Fitting a minibinder to RecX

How can a small helical protein hold on to a surface that is both oily and charged? That is the problem posed by this site on the regulatory protein RecX from Flavobacteriales. Aromatic and aliphatic side chains lie among lysines, arginines and carboxylates, so a partner has to cover nonpolar surface while giving nearby charges either water or suitable company.

Here is the target: MFQNKKIFDHDVAKDVIKKYCTYQDRCQSEVKMRLIKMGLPEPSINEIISVLISEGYLSEERFSRSFSRGKFKIKKWGRLKIKKHLMAKGISNRCAEIGISEIDENDYSEALSDLISKYYLRNGLKNKYQVVKYFSNKGFEKDLIFQILEENE

And here is the starting binder: PSKEFFEQLRKLARRAEKLAADVFDFLQASGVGGEASKALQYIILNLEVIAQPIREIIEQYED

Structure prediction before any mutation:
């Protein structure tokens, strides 16, 4: 019976994963998956994650804020879609709410109004229920979509 | 950015990942331990981590 060789050293993996966290804010599930890919045993993974949290390399709240900003500003996602994806990453409801609160309410409404205007320019005249469906699928709240459409009437 | 821009980024990421795999194969075949093994592990893992910003640019902007 031969013994499987340890693929990667604990201290090497810890040093490298700190760089991974430095490039971008990370959630714990993302870091765990990468450490699993490095072939580390579960006790080593748990120890490294604990160190990353205690040393400030990992924060679920900071990740939620950064994720929300990026998805809103770059991908133009609405808050409902952002929250759904945060929850899917194992982020608590509380942290997800903190993250989406990073998006200024006025900026959010302005962005949606601009997106609706561009949607009409690109697609021509559409009934409001088609517009509501389209932007609801992007994660925007139906009440807000209706409010903006009524204001533009 | 163009579709060609993202295709070039994917190609660069794949090249870094392929090199990491080649160094891993070399490490396994050598059977080396100790400090030499740690140095090779460092190279492998850093190549994989360096490719990650490239893939994150693609994820963030292409969709």
């Amino acid at each position: 019976m031969f013994q499987n060789k340890k693929i990667f050293d604990h201290d090497v993996a810890k040093d490298v994963i700190k760089k991974y966290c430095t490039y971008q804010d990370r959630c714990q599930s993302e870091v765990k998956m990468r450490l699993i890919k490095m072939g580390l045993p579960e006790p080593s993974i748990n120890e490294i994650i604990s160190v990353l949290i205690s040393e400030g390399y990992l924060s679920e709240e900071r990740f939620s804020r950064s994720f929300s900003r990026g998805k809103f500003k770059i991908k133009k996602w609405g808050r409902l879609k952002i929250k759904k994806h945060l929850m899917a990453k194992g982020i608590s409801n509380r942290c997800a709410e903190i993250g989406i609160s990073e998006i200024d309410e006025n900026d959010y409404s302005e962005a949606l109004s601009d997106l609706i205007s561009k949607y009409y320019l690109r697609n021509g005249l559409k009934n409001k229920y088609q517009v509501v469906k389209y932007f609801s699928n992007k994660g925007f709240e139906k009440d807000l979509i209706f409010q903006i459409l009524e204001e533009n009437e | 950015p163009s579709k060609e821009f993202f295709e070039q980024l994917r190609k660069l990421a794949r090249r870094a990942e392929k090199l990491a795999a080649d160094v891993f194969d070399f490490l396994q075949a050598s059977g080396v331990g100790g400090e030499a093994s740690k140095a090779l592990q460092y190279i492998i893992l850093n190549l994989e981590v360096i490719a990650q910003p490239i893939r994150e640019i693609i994820e963030q902007y292409e969709d």

All the structures, and every rise or fall in binding, come from computation rather than experiment.

The binder presents its second helix to RecX. At one end, binder residues K38, Q41, Y42, I44 and L45 gather around the target's F8, D9, V12, V16 and M38. In the middle, binder V49, Q52 and P53 meet the target's Y20 and Y23. Farther along, binder E56 pairs with target R26, and Q60 and Y61 rest on target I74. We compare each mutant with the best design so far, which we call the reference.

We begin with E56->N. This binder glutamate forms a salt bridge with the target's R26, but also sits near the like charge of target E30. Predicted affinity is essentially unchanged, so the starting design remains the reference. The asparagine hydrogen-bonds to target Q24. Elsewhere, binder Y42 gains a hydrogen bond to target D15, and binder Q52 loses one to target R34. Removing the charge gives up an attraction and a repulsion together, and they may roughly cancel.

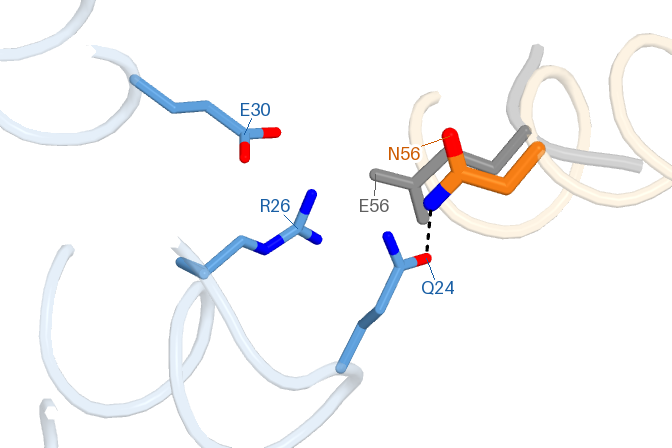
The E56->N swap beside target Q24, R26 and E30, with the old side chain in gray, the new one in orange and target residues in blue. In every panel, a dashed line is a polar contact in that particular model; a bond that most other predictions lack is treated as absent in the text.

Next comes Q52->A, at a binder glutamine that lies against the target's Y20 and hydrogen-bonds to its R34. The predicted effect is positive, and this mutant becomes the reference. Alanine still touches Y20. Binder Y42 picks up the hydrogen bond to target D15 and binder E59 forms a salt bridge with target K71, while binder K38 leaves target D9. Perhaps the small side chain lets the helix settle more comfortably, which could be worth more than the glutamine's hydrogen bond.

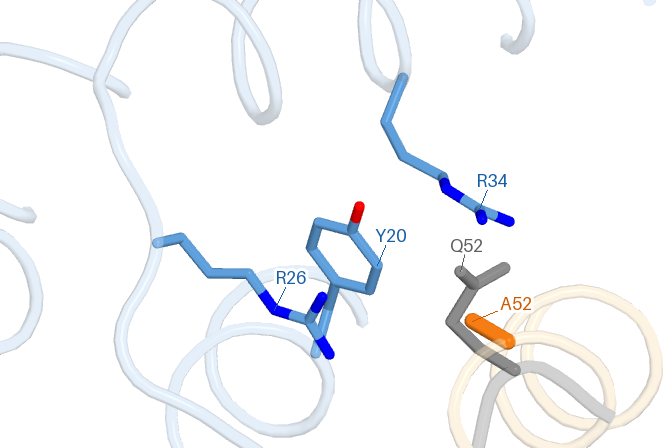
The Q52->A swap with target Y20, R26 and R34.

Now take I44->F, where the binder's isoleucine rests against the target's F8. Predicted affinity falls sharply, and we keep the reference. The mutant has no reliable placement on the target, so there are no new contacts to read. Two aromatic rings can pair well, but they need room and the proper angle, and this position may offer neither.

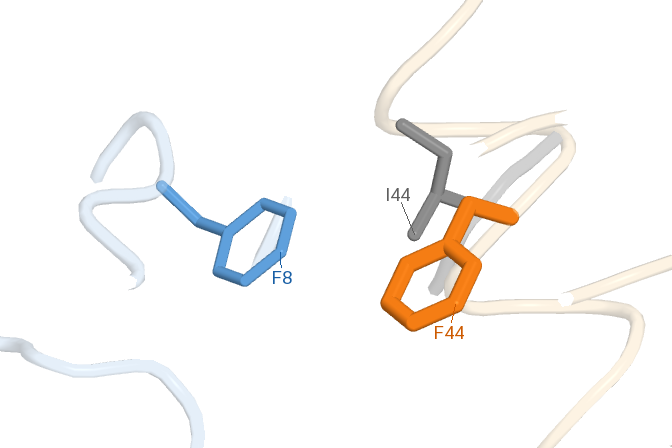
The I44->F swap next to target F8.

The following mutant combines L45->W and Q60->W. Binder L45 nestles among the target's F8, A13, V16 and M38, while Q60 touches target I74. Here the predicted effect is strongly negative. No trustworthy model of the complex emerges, and both swaps are dropped. Crowding at the well-surrounded position 45 is a reasonable suspicion, but we cannot separate the effects of the two tryptophans.

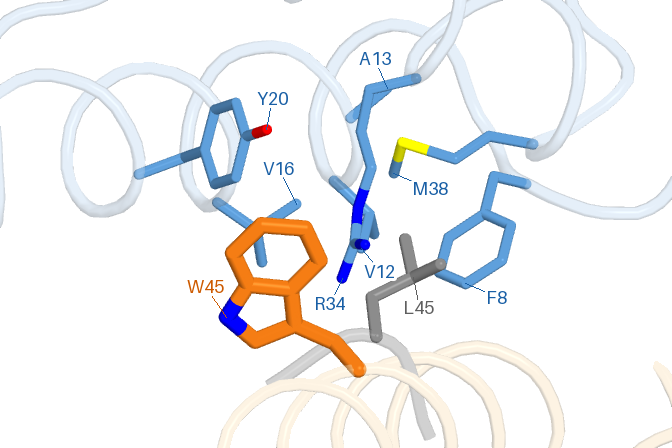
The L45->W swap among target F8, V12, A13, V16, Y20, R34 and M38.

Consider P53->F together with E56->K. The binder's proline lies on target Y23, and its glutamate sits between target R26 and E30. Predicted affinity stays about level, and the reference stands. Phenylalanine keeps the Y23 contact, while lysine touches target Q24 and brings its positive charge near R26. Binder V49, A52 and Q60 lose their contacts with target V16, Y20 and I74, respectively. One swap might be offsetting the other, or both might matter little.

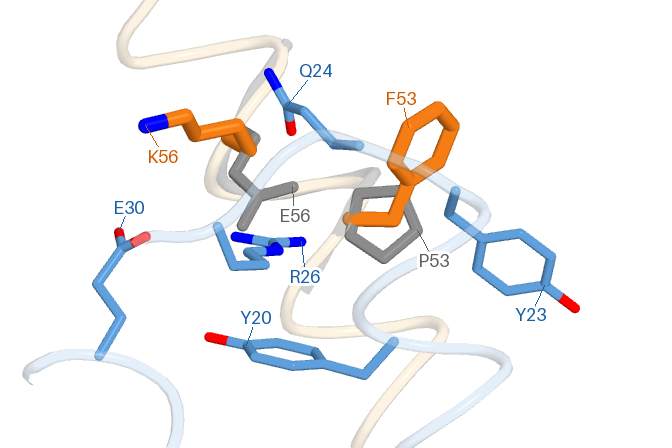
The P53->F and E56->K swaps with target Y20, Y23, Q24, R26 and E30.

We turn to the binder's first helix for F24->V. In the reference, this ring leans on the target's K6 and F8. The mutant has lower predicted affinity and is set aside. Valine touches target I7 instead, and the salt bridge between binder E48 and target K6 disappears. A short, branched side chain probably cannot cover the patch that the ring reaches.

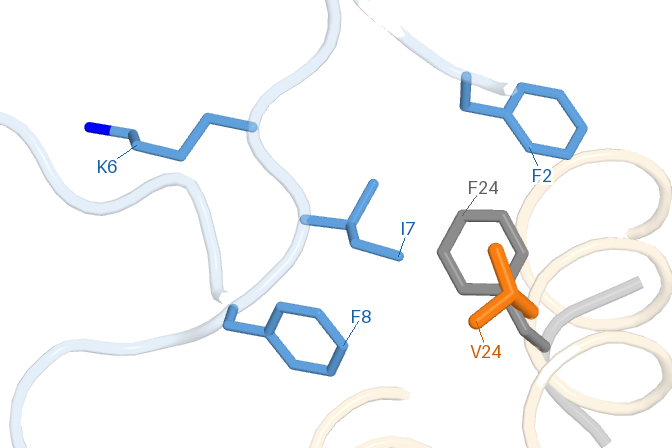
The F24->V swap near target F2, K6, I7 and F8.

What about F24->L, replacing the same ring over target K6 and F8? The predicted effect is negligible, and phenylalanine stays. Leucine only grazes F8, and binder E48 again loses its bridge to K6. So the loss of that bridge cannot by itself explain the valine result. Leucine's greater length and better fit to a helix may matter, though the contacts do not settle it.

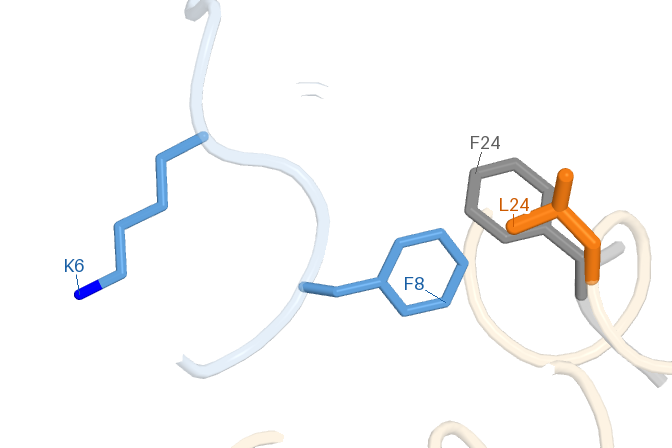
The F24->L swap with target K6 and F8.

With E48->D, we shorten the binder glutamate that pairs with target K6. There is no appreciable change in predicted affinity, and the swap is not kept. Aspartate forms a salt bridge with target R34 instead. With positive partners on either hand, an acid here seems able to trade one for the other at little cost.

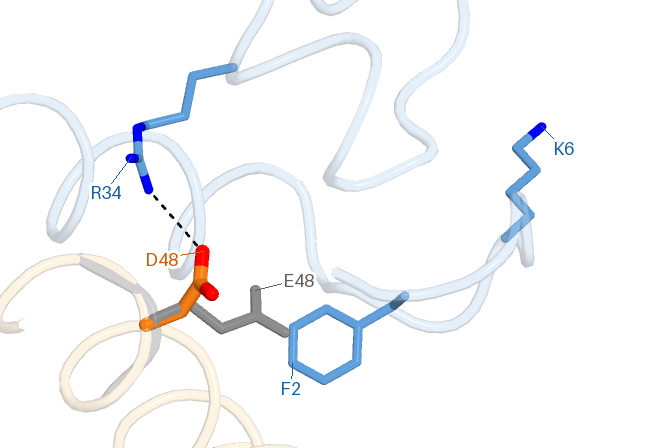
The E48->D swap with target F2, K6 and R34.

In I50->L, the original binder residue only brushes the target's Y23. The predicted effect is neutral, leaving the reference as it is. Leucine makes the same glancing contact, as we might expect when similar side chains are exchanged at the fringe of an interface.

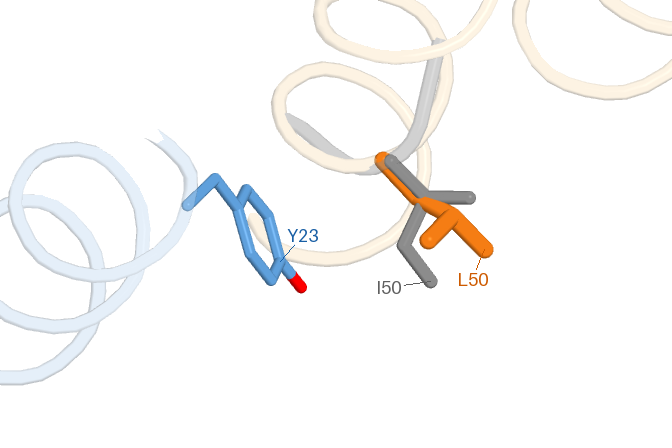
The I50->L swap beside target Y23.

Now we have P53->M, at the binder proline that rests on target Y23. Predicted affinity rises, and we adopt this mutant as the reference, with A52 and M53 together. Methionine also lies against Y23, while binder V49 loses touch with target V16 and binder A52 with target Y20. The contacts alone do not account for the gain. A flexible side chain may mold itself to the tyrosine ring, and removing proline restores a backbone NH to the helix. Phenylalanine would restore it too, but we saw that swap only alongside a charge reversal.

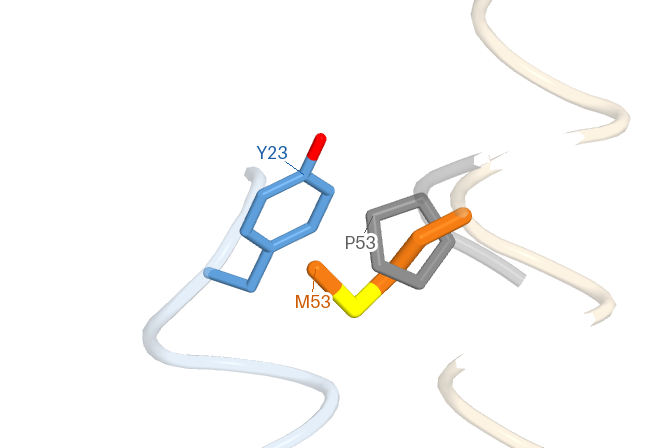
The P53->M swap against target Y23.

The next mutant carries L45->M and V49->L. Binder L45 contacts the target's F8, V16 and M38, and V49 contacts its Y20. Predicted affinity is far lower, so neither swap goes forward. Yet the methionine adds target V12 and A13 to its neighbors, and the leucine adds K19, while binder E48 loses its bridge to target K6. Touching more residues is evidently no guarantee of a better fit. The new shapes may strain the packing, though we cannot say which is responsible.

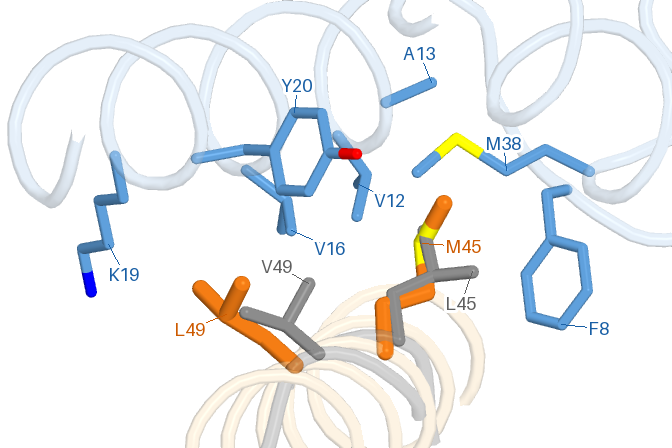
The L45->M and V49->L swaps among target F8, V12, A13, V16, K19, Y20 and M38.

Another pairing is L45->A with A52->M. The binder's leucine sits against target F8, V16 and M38, and its alanine now just skims target R34. This time the predicted effect is negative, and the reference holds. A45 retains F8 and V16 but no longer reaches M38, while M52 lies along target Y20 and R34. Binder I44 gains contact with target K6, and binder E48 gains a bridge to R34. A gap at 45, extra bulk at 52, or both could outweigh those additions.

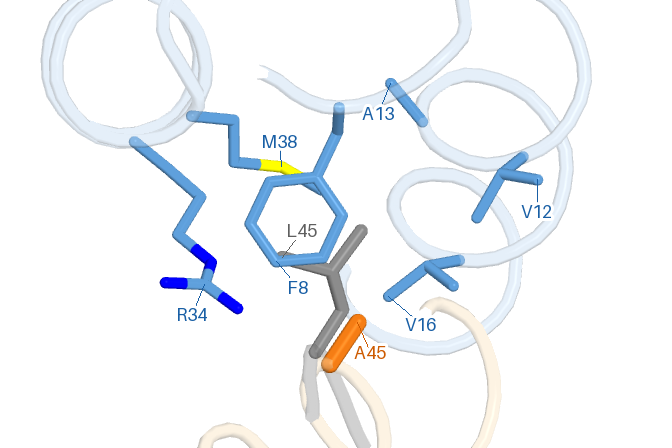
The L45->A swap with target F8, V12, A13, V16, R34 and M38.

F24->Y adds a hydroxyl to the binder ring that covers target K6 and F8. Predicted affinity hardly moves, and we stay with phenylalanine. Tyrosine keeps both contacts, which suggests that the ring does the same job and the hydroxyl adds little.

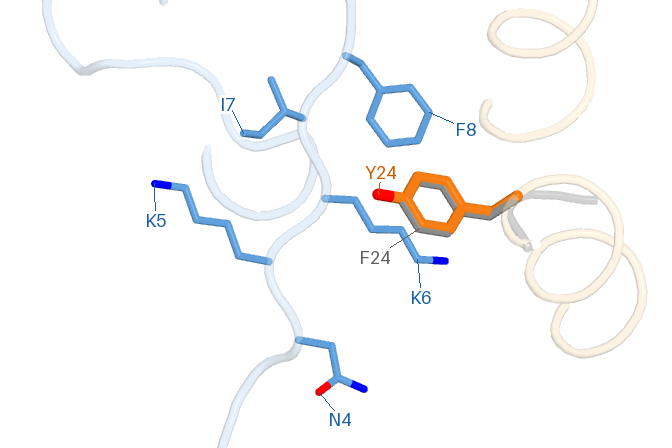
The F24->Y swap near target N4, K5, K6, I7 and F8.

Then comes V49->M, lengthening the binder residue that touches target Y20. The mutant is about even with the reference in predicted affinity and does not replace it. Methionine reaches both K19 and Y20 of the target, and binder E48 gains a hydrogen bond involving the backbone with target R34. There appears to be room for the longer chain, though its added contact may only repay the cost of holding it still.

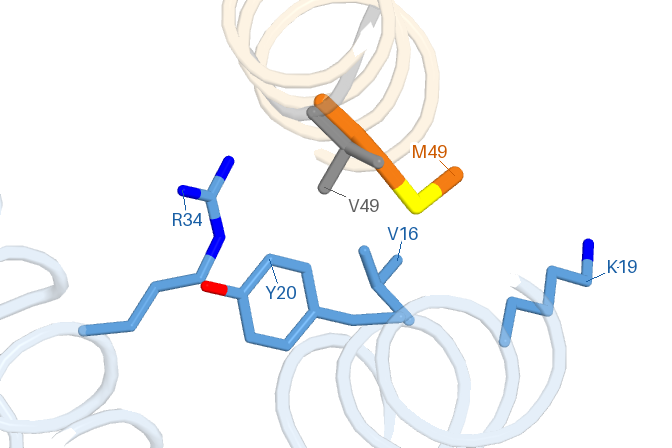
The V49->M swap with target V16, K19, Y20 and R34.

Now we pair N46->Y with V49->M. The binder's asparagine makes only slight contact with target V16 and K19, and its valine rests on Y20. Predicted affinity comes out higher, and both swaps enter the reference. Tyrosine packs against V16 and K19, while methionine spans K19 and Y20. Since V49->M alone was neutral on the same reference, the tyrosine appears to make the difference, although it may need the methionine beside it. A lysine has a long hydrocarbon stem beneath its charge, and an aromatic ring is well suited to covering it.

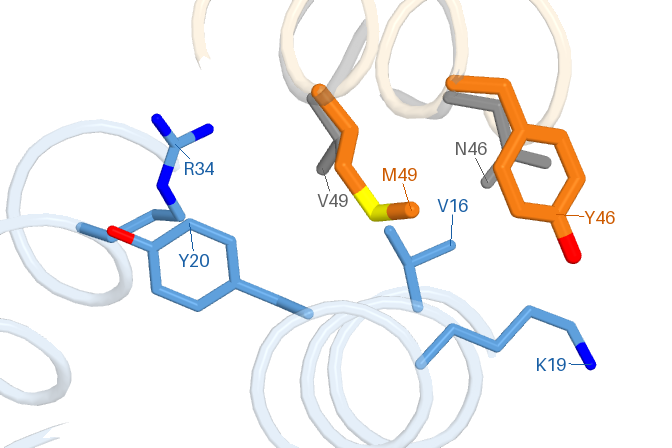
The N46->Y and V49->M swaps with target V16, K19, Y20 and R34.

Take F24->Y together with E62->F. Binder F24 now touches target K6, and E62, in the binder's tail, has a backbone hydrogen bond with target K75. The predicted effect is negative, and we retain the reference. Tyrosine merely grazes target K5, I7 and F8, while F62 preserves the backbone bond. Binder E59 loses its bridge to target K71, and binder Y61 leaves target I74. Those nearby losses, and the earlier neutral result for F24->Y, cast suspicion on E62->F. The reference has changed since then, however, so the cause remains uncertain.

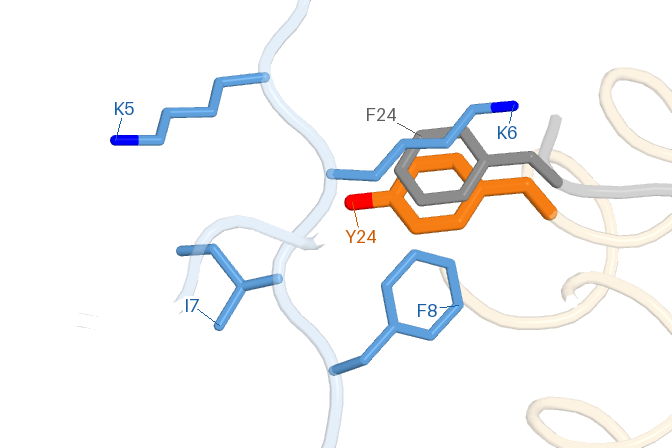
The F24->Y swap near target K5, K6, I7 and F8.

The best design overall therefore carries N46->Y, V49->M, Q52->A and P53->M. Its predicted affinity is far higher than that of the starting binder, and its interface is modelled with confidence.

Its sequence is: PSKEFFEQLRKLARRAEKLAADVFDFLQASGVGGEASKALQYIILYLEMIAAMIREIIEQYED

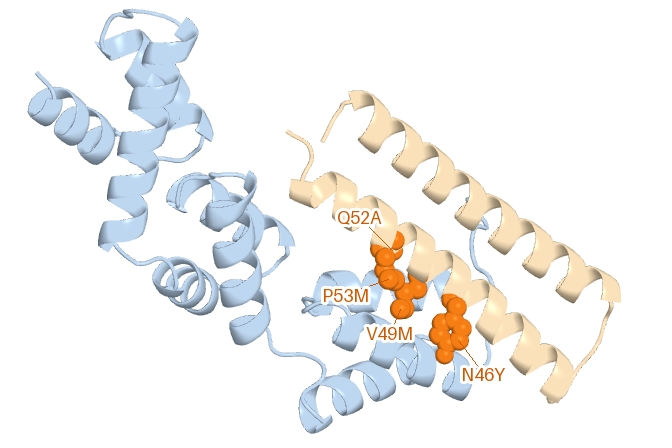
The whole final complex, with the target in pale blue, the binder in pale orange and the side chains that differ from the start as orange spheres.

So what does RecX want from a binder? Around the target's F8, V16 and M38, the predictions favor keeping isoleucine at binder position 44 and leucine at 45. Phenylalanine at 44 is one to avoid, and every mutant that changed 45 had lower predicted affinity, though each carried a second swap. Binder Q41 and Y42 support this patch with hydrogen bonds to the backbone of target D9 and to D15. At binder position 24, the predictions accept a ring or leucine and disfavor valine.

Along the target's K19, Y20 and Y23, they favor tyrosine at binder position 46 with methionine at 49, a small alanine at 52, and methionine in place of proline at 53. The charges at 48 and 56 look more forgiving, while the far end is best left with binder E59 and E62 beside target K71 and K75, and Q60 and Y61 on target I74. Above all, the predictions favor side chains shaped to the room available, since extra bulk or extra contacts alone do not reliably help.